# Editing a nanobody against a leucine-rich repeat protein

A glutamate in a surface loop sits at the heart of this site on a leucine-rich repeat domain-containing protein from *Eubacterium callanderi*. The binder is a 126-residue nanobody. Every binding outcome here rests on a computed assessment of a predicted structure, and nothing is measured.

Target sequence: MLKYIYLPSKIKTIAENAFYFSGVAELKLPESLEIIGDSAFYVCKNLEYVEIPKNVKSIGSHAFKSCSRLKTLVIKNDPEYIGDHIVSENTLIRCYKGSVVDQYCQKSNLNMEYL

Starting binder: QVQLVESGGGLVQAGDSLRLSCAASGRIYSFSAFGWFRQALGKEREFVAVISWGDGKTYYTDSVKGRFTISRDNAKNTVYLQMNSLKPEDTAVYYCARVVLLGGSSFDSDNARYYWGQGTQVTVSS

Predicted structure:
């Protein structure tokens, strides 16, 4: 249903399940964002690309799981918490070598590429 | 990054108690986690206890269960380790750690990233 979702520029939190099973296809996460809740974008089948803003400290479990068209998730910062199964196995995570995210991808055997 | 300052170590006799403190500076979130590790001379650093800041859930290594208690004080941004019934084998440098949990709802010491304090010496004489 919703192809475009407006997120206010000062929002700090996307709640658990906020966009669960939504039709969102174009998503720009605001730079103010600090928390992406558990399953926030679970089963968002139309998402193809997401960049995580630099101030995000927590990425909840299953946050982008079953996003069947999600080709790339870019994470340039070091979150203080990363939940279980944040993407499905076919999503490419792009991160910095030696980062927290690098360690997460290695332990979870996720597809990844260094920035 | 959160800075950690440990205090409360010292020399005690077997059977005594000590309370270690770890003052954390910087912003702390409900999803933050903190722990205590220790390193005896000539041995590898080992897990002692961890606490989740938000819900206060705790995990302990088996050798300290029933004797040590980890706790936190939200108002003072401080983590404590109450060590009772101390034994000579508890002698070690104790390190406070900021724990970044990676991909798990339960604590797994091998699936985390740690940021260490400076350490405080605890010596338990017989």
């Amino acid at each position: 249903m919703l192809k475009y979702i407006y997120l206010p520029s000062k929002i700090k939190t996307i709640a658990e399940n906020a966009f669960y099973f939504s039709g969102v296809a174009e998503l720009k996460l605001p730079e103010s964002l600090e928390i992406i809740g558990d399953s926030a974008f679970y089963v968002c089948k139309n998402l193809e690309y997401v960049e995580i803003p630099k101030n995000v400290k927590s990425i909840g479990s299953h946050a982008f799981k079953s996003c069947s068209r999600l080709k790339t998730l870019v994470i340039k910062n070091d979150p203080e918490y990363i939940g279980d199964h944040i993407v499905s196995e076919n999503t490419l995570i792009r991160c910095y070598k030696g980062s927290v995210v690098d360690q997460y991808c290695q332990k979870s055997n996720l597809n990844m590429e260094y920035l | 990054q959160v800075q950690l300052v440990e205090s409360g170590g010292g020399l005690v006799q077997a059977g005594d108690s000590l309370r270690l403190s770890c003052a954390a500076s910087g912003r702390i979130y409900s999803f933050s986690a903190f722990g205590w590790f220790r390193q005896a001379l000539g041995k590898e650093r080992e897990f002692v206890a961890v606490i989740s800041w938000g819900d206060g859930k705790t995990y302990y290594t088996d050798s300290v269960k029933g004797r040590f208690t980890i706790s936190r004080d939200n108002a003072k941004n401080t983590v404590y380790l109450q060590m009772n019934s101390l034994k000579p084998e508890d002698t070690a440098v104790y390190y406070c750690a900021r724990v970044v949990l990676l991909g798990g709802s339960s604590f797994d010491s091998d699936n985390a990233r740690y940021y260490w304090g400076q350490g405080t010496q605890v010596t338990v004489s017989s």

Numbering is sequential along each chain and follows no antibody scheme. In the starting model, the glutamate, target Glu80, forms a salt bridge with binder Arg98 and is flanked by binder Tyr29, Phe31 and Val100. The binder's CDR3 loop hydrogen-bonds to the backbone of target Ile82 and reaches a helical patch of target Val100, Gln103, Tyr104 and Lys107. Each candidate is made by editing the running best.

## Candidate 1

The p.Asp110Ala variant is predicted to perform on par with the running best, which remains the starting design. Binder Asp110, in CDR3, only grazes target Lys107, and alanine makes no lasting contact. The opposite charges apparently contribute little at this margin of the site.

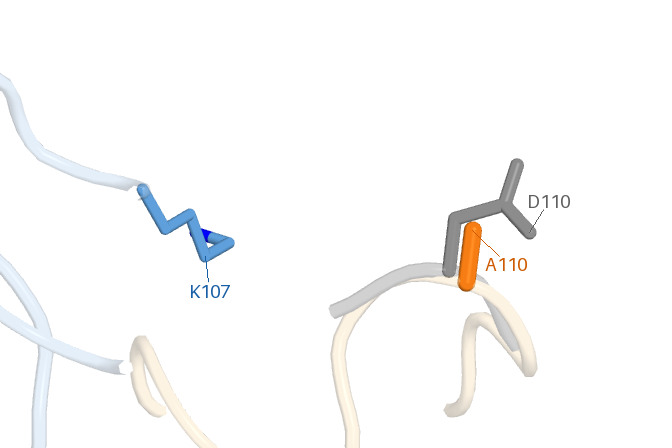
The p.Asp110Ala edit near target Lys107, with the old side chain gray, the new one orange and target residues blue. The close-ups each come from a single predicted structure, whose polar contacts are dashed; a bond that most other predictions lack is treated as absent in the text.

## Candidate 2

One would expect p.Tyr29Pro + p.Asn111Tyr to bind far more weakly than the running best. Binder Tyr29, in CDR1, rests against target Lys57 and Glu80, while binder Asn111 lies against target Lys107. The variant cannot be placed reliably. Proline may distort CDR1, or tyrosine may crowd the helix, and neither edit is kept.

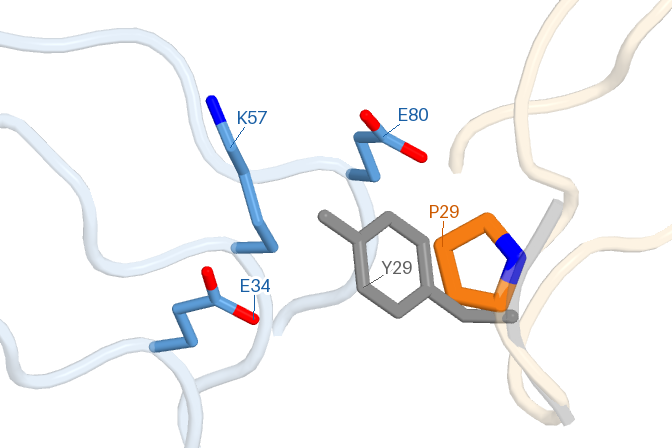
The p.Tyr29Pro edit overlaid on the earlier pose, with target Glu34, Lys57 and Glu80.

## Candidate 3

With p.Tyr29Pro + p.Leu102Phe + p.Gly103Ser, predicted affinity falls sharply, and the edits are discarded. In the running best, binder Leu102 packs against target Gln103 and Tyr104, and binder Gly103 bonds backbone to backbone with target Ile82. No dependable pose emerges. Pro29 recurs from candidate 2, but added bulk in CDR3 could also be responsible.

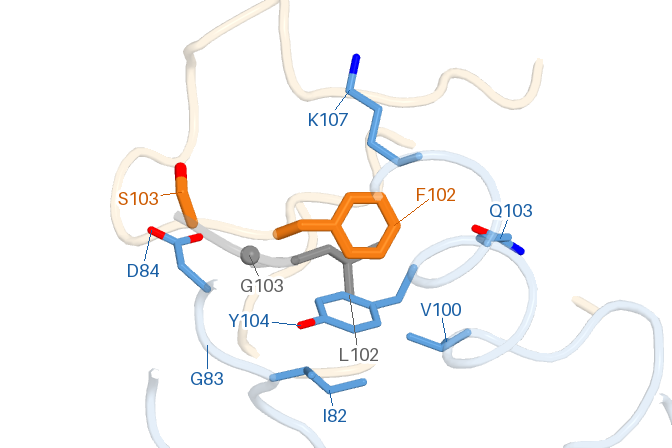
The p.Leu102Phe + p.Gly103Ser edits near target Ile82, Gln103 and Tyr104.

## Candidate 4

Calculations indicate that p.Tyr115Val strongly disfavors complex formation, so tyrosine stays. Binder Tyr115 merely brushes target Val100, yet the variant has no convincing pose. So small a contact does not explain the result; the ring may instead support the fold of CDR3.

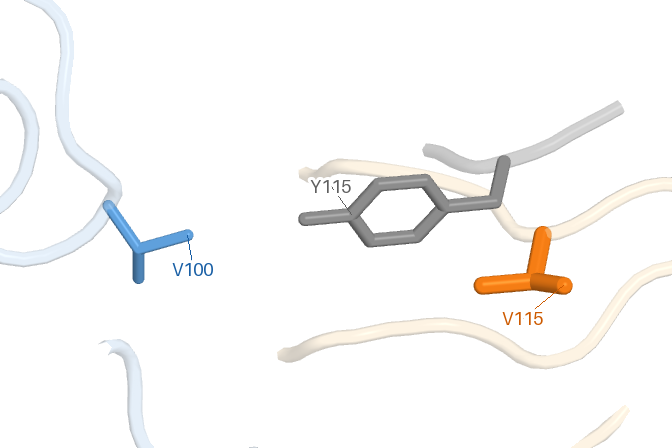
The p.Tyr115Val edit beside target Val100.

## Candidate 5

In the p.Val100Phe variant, modelled recognition of the target improves, making it the running best. Valine at this CDR3 position packs against target Glu80, whereas phenylalanine also covers target Pro79, a good nonpolar partner for a ring.

Binder Leu101 gains a backbone hydrogen bond with target Glu80, binder Leu102 reaches target Val100, and binder Ser109 gains a backbone hydrogen bond to target Gln103. Binder Tyr29 loses touch with target Glu80. The larger side chain seems to seat CDR3 more snugly.

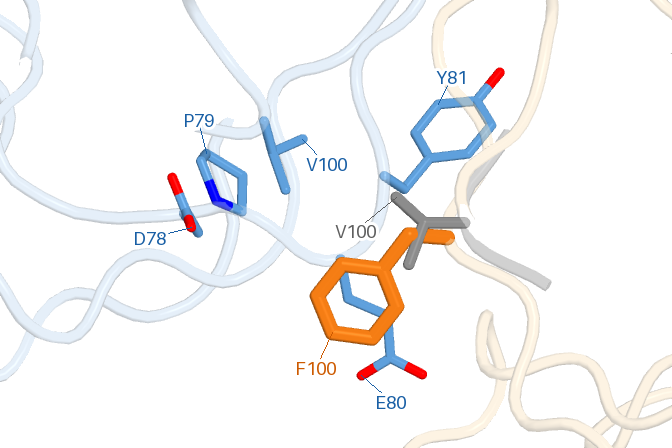
The p.Val100Phe edit among target Asp78, Pro79, Glu80, Tyr81 and Val100.

## Candidate 6

The complex bearing p.Ser32Met + p.Phe100Val + p.Asp110Glu is likely far looser than that of the running best, which stands. The edits remove binder Ser32's hydrogen bond to target Glu80, withdraw the ring from target Pro79, and lengthen an acid near target Gln103 and Lys107. The pose becomes uncertain. Valine allows a pose in the starting design, so the other edits probably contribute.

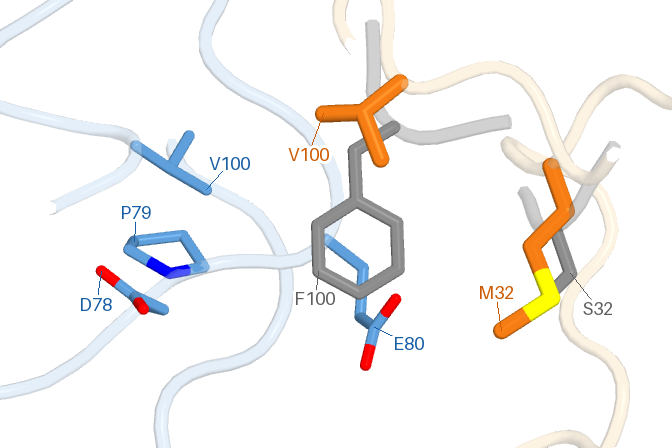
The p.Ser32Met + p.Phe100Val edits near target Pro79 and Glu80.

## Candidate 7

The p.Ser109Pro + p.Asp110Asn variant is predicted to outperform the running best and replaces it. Binder Ser109's backbone hydrogen bond to target Gln103 disappears, neither new residue holds a steady contact, and binder Asn111 loses a hydrogen bond to target Lys107. These losses do not explain the gain. Proline might stiffen CDR3 usefully, but neither edit is tested alone.

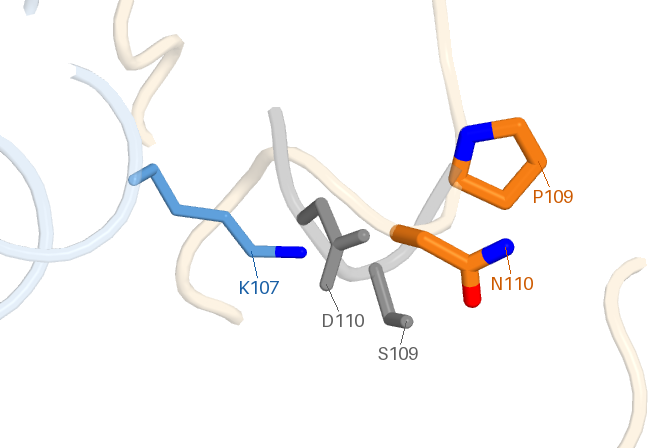
The p.Ser109Pro + p.Asp110Asn edits near target Lys107.

## Candidate 8

One would expect p.Phe100Val to bind more weakly than the running best, so phenylalanine stays. Valine keeps target Glu80 but gives up target Pro79, and binder Leu101 loses its backbone bond with Glu80. Binder Tyr29 regains target Glu80 and binder Leu102 regains target Tyr104, apparently without compensating. This reversal supports the reading of candidate 5.

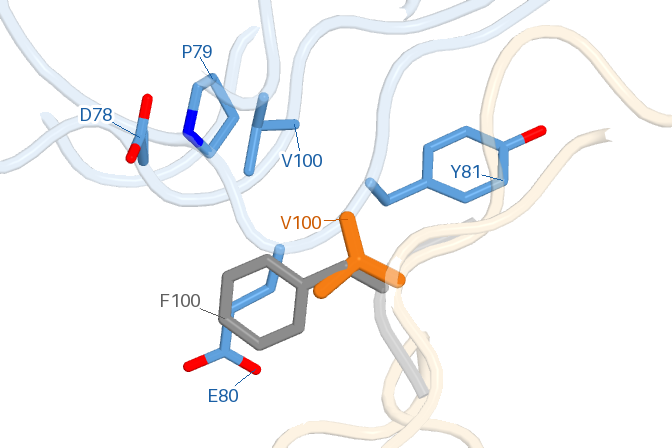
The p.Phe100Val edit near target Pro79, Glu80 and Tyr81.

## Candidate 9

With p.Tyr29Leu + p.Leu102Asn, computed affinity drops steeply, and neither edit is retained. Binder Tyr29 lies against target Lys57, and binder Leu102 against target Val100 and Gln103, but the variant finds no trustworthy pose. Losing the ring, placing a polar amide against a nonpolar valine, or both could account for this.

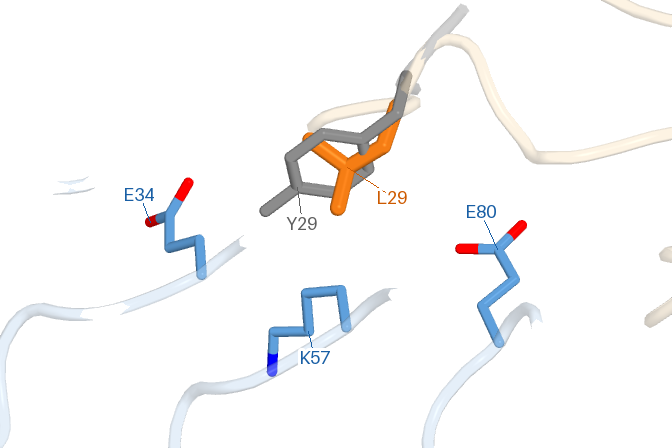
The p.Tyr29Leu edit overlaid on the earlier pose, with target Glu34, Lys57 and Glu80.

## Candidate 10

Calculations indicate that p.Tyr29Phe + p.Phe100Val + p.Leu102Ile disfavors complex formation, leaving the running best unchanged. Binder Phe29 still meets target Lys57. Binder Ile102 keeps leucine's partners and adds target Tyr104 and a backbone hydrogen bond to target Lys107. However, target Pro79 is uncovered and binder Leu101 loses its bond to target Glu80, as in candidate 8, so the valine edit may be enough to explain the decline.

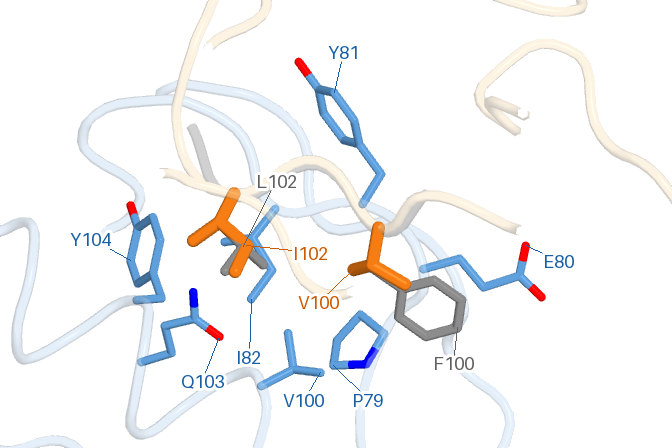
The p.Phe100Val + p.Leu102Ile edits near target Pro79, Glu80, Gln103 and Tyr104.

## Candidate 11

In the p.Tyr29Phe variant, predicted recognition about equals that of the running best, which stays. Either ring packs against target Lys57, whose long hydrocarbon stem suits an aromatic face. The hydroxyl appears dispensable.

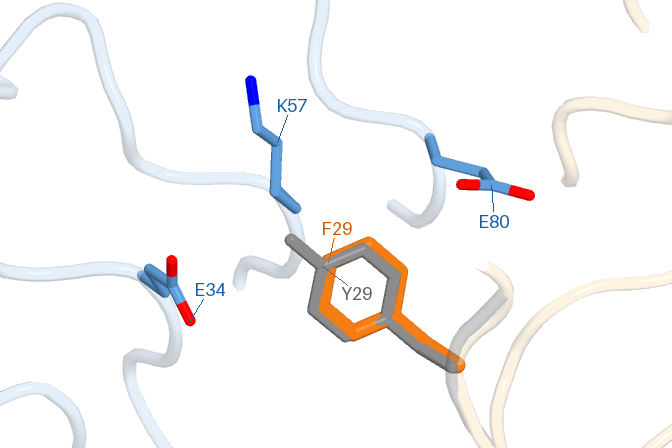
The p.Tyr29Phe edit with target Glu34, Lys57 and Glu80.

## Candidate 12

The complex bearing p.Phe31Tyr + p.Phe100Leu is likely much looser, and both edits are dropped. Binder Phe31, in CDR1, nestles among target Ile35, Lys57, Ser58, Glu80 and Tyr81, where a hydroxyl may not fit. Leucine also removes the ring over target Pro79. With no reliable pose, the two effects cannot be separated.

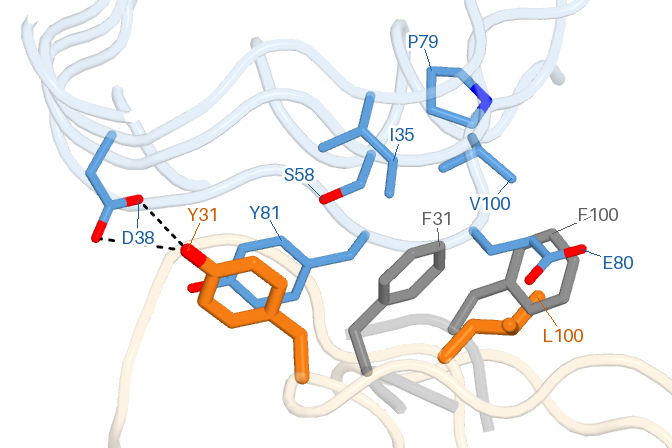
The p.Phe31Tyr + p.Phe100Leu edits near target Ile35, Ser58, Pro79, Glu80 and Tyr81.

## Candidate 13

The p.Ser105Arg variant is predicted to perform about as well as the running best and is not adopted. Serine and arginine at this CDR3 position both just skim target Asp84. The added positive charge forms no salt bridge in this model.

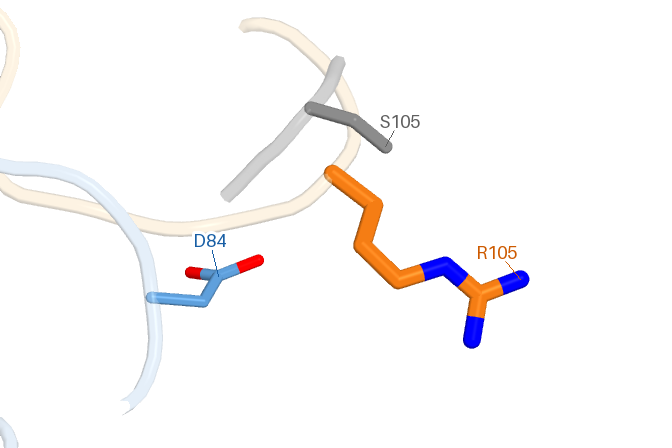
The p.Ser105Arg edit beside target Asp84.

## Candidate 14

One would expect p.Leu102Thr + p.Arg113Tyr to bind far more weakly, so the running best stands. Binder Arg113 hydrogen-bonds to target Gln103 and the backbone of target Gly98 and Ser99, while lying against target Val100. Tyrosine cannot reproduce that spread of hydrogen-bond donors, and threonine offers less nonpolar surface than leucine. Either could explain the absence of a credible pose.

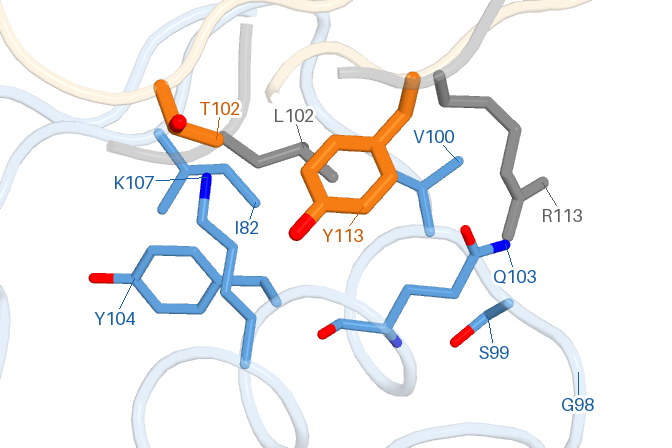
The p.Leu102Thr + p.Arg113Tyr edits near target Gly98, Ser99, Val100 and Gln103.

## Candidate 15

With p.Phe100Met, predicted affinity falls, and phenylalanine is retained. Methionine settles against target Asp78 and Val100 instead of target Pro79 and Glu80. Being large and hydrophobic seems insufficient here; the flat ring probably matters.

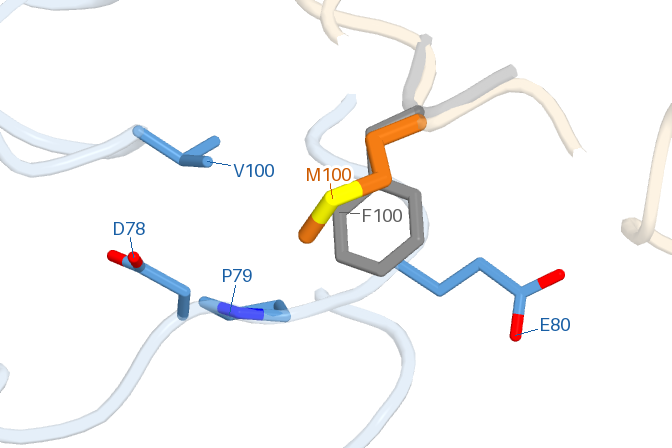
The p.Phe100Met edit among target Asp78, Pro79, Glu80 and Val100.

## Candidate 16

Calculations indicate that p.Ala33Tyr + p.Phe100Leu + p.Leu102Phe strongly disfavors complex formation, and the set is discarded. Binder Tyr33 loses alanine's faint contact with target Glu80, and binder Leu100 only grazes target Pro79, Glu80 and Val100. Binder Phe102 adds target Tyr104, but binder Ala112 and Arg113 lose their hydrogen bonds to target Gln103, and Arg113 also loses target Ser99. Together, the edits appear to unseat CDR3.

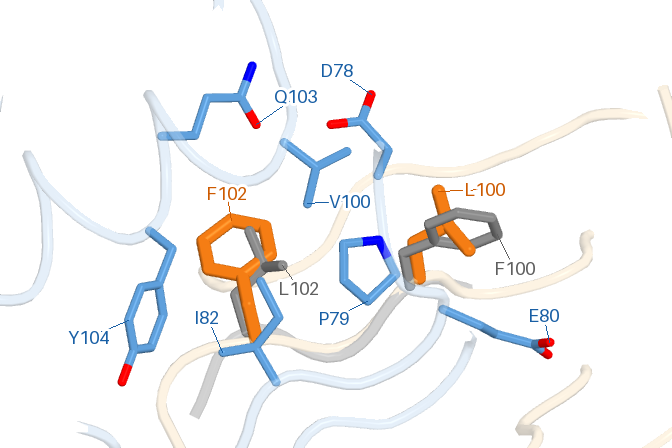
The p.Phe100Leu + p.Leu102Phe edits near target Pro79, Glu80, Gln103 and Tyr104.

## Candidate 17

In the p.Tyr29Phe + p.Ser105Arg + p.Ser106Thr variant, modelled recognition improves, and it becomes the running best. Binder Phe29 keeps target Lys57. Binder Arg105 now forms a salt bridge with target Asp38 and meets target Tyr81 through packing and a backbone hydrogen bond. Binder Leu102 gains target Ile82, and binder Gly104 trades a backbone bond to target Asp84 for one with Ile82.

The first two edits are each neutral alone, and neither serine nor threonine at binder position 106 holds a steady contact. Threonine may help orient the loop for arginine, but only the combination can be credited.

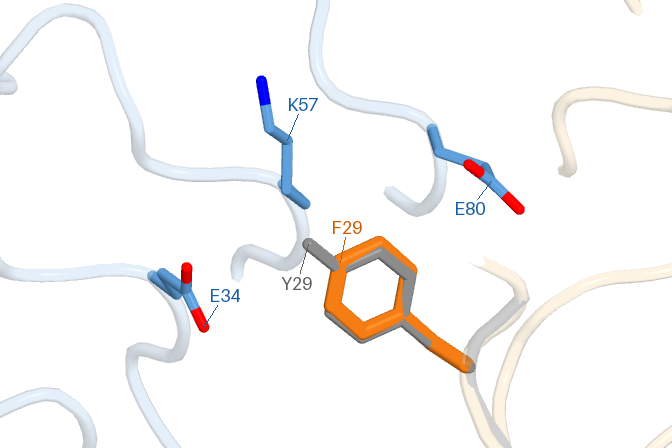
The p.Tyr29Phe edit with target Glu34, Lys57 and Glu80.

## Candidate 18

The complex bearing p.Phe29Tyr + p.Leu102Thr is likely far looser, and neither edit is kept. Binder Tyr29 retains target Lys57 and adds a hydrogen bond to target Glu34. Binder Thr102 keeps target Val100 but exchanges target Ile82 and Gln103 for Tyr104. Binder Gly104 returns to target Asp84, and binder Arg105 loses target Tyr81. Since the two rings are comparable in candidate 11, threonine is the likelier cause, though it is not isolated.

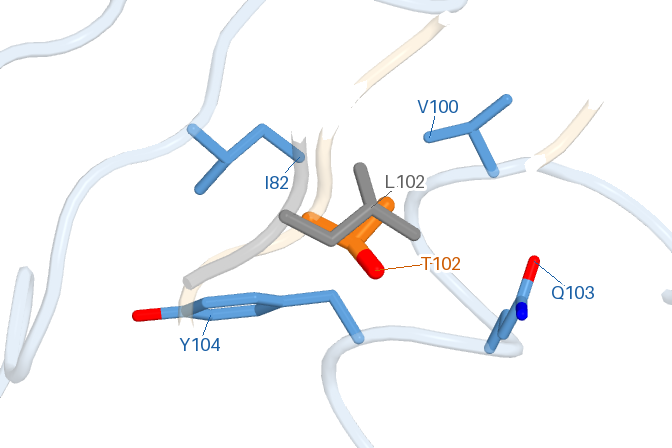
The p.Leu102Thr edit among target Ile82, Val100, Gln103 and Tyr104.

## The final design

Candidate 17 is the best overall, with a confidently modelled interface and far better predicted binding than the start. It carries p.Tyr29Phe + p.Val100Phe + p.Ser105Arg + p.Ser106Thr + p.Ser109Pro + p.Asp110Asn.

Final binder: QVQLVESGGGLVQAGDSLRLSCAASGRIFSFSAFGWFRQALGKEREFVAVISWGDGKTYYTDSVKGRFTISRDNAKNTVYLQMNSLKPEDTAVYYCARVFLLGGRTFDPNNARYYWGQGTQVTVSS

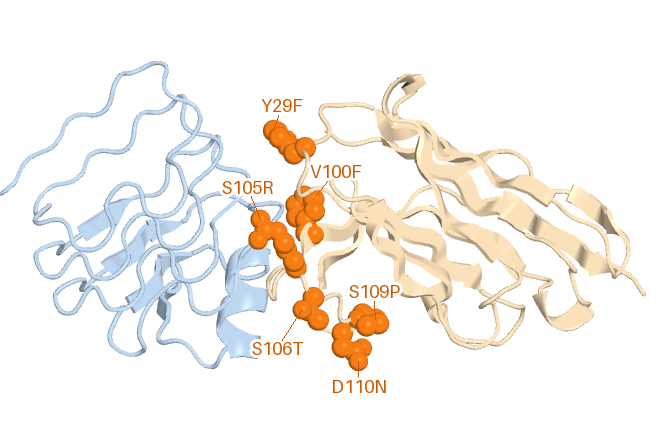
The whole final complex, with the target pale blue, the binder pale orange and side chains that differ from the start as orange spheres.

## What this target wants

The predictions favor a binder that surrounds the target loop from Pro79 to Ile82. The clearest preference is phenylalanine at binder position 100, covering target Pro79 and Glu80; valine and methionine each do worse. Binder Ser32 and Arg98 supply polar partners for Glu80, while binder Leu101 and Gly104 pair with the target's backbone.

In CDR1, the favored design has Arg27 opposite target Glu34, an aromatic ring at position 29 against target Lys57, and Phe31 tucked between target Ile35 and Tyr81. In CDR3, it has nonpolar Leu102 against target Ile82 and Val100, and Arg113 bonding to target Gly98, Ser99 and Gln103. Binder Arg105 reaches target Asp38 when accompanied by Phe29 and Thr106, and the Pro109 and Asn110 pair helps without steady contact.

The predictions argue against shrinking binder Tyr115 to valine, despite its slight contact. They also discourage nonaromatic residues at binder position 29, polar ones at 102, and replacing Phe31, Ser32 or Arg113, although those warnings come only from combined edits.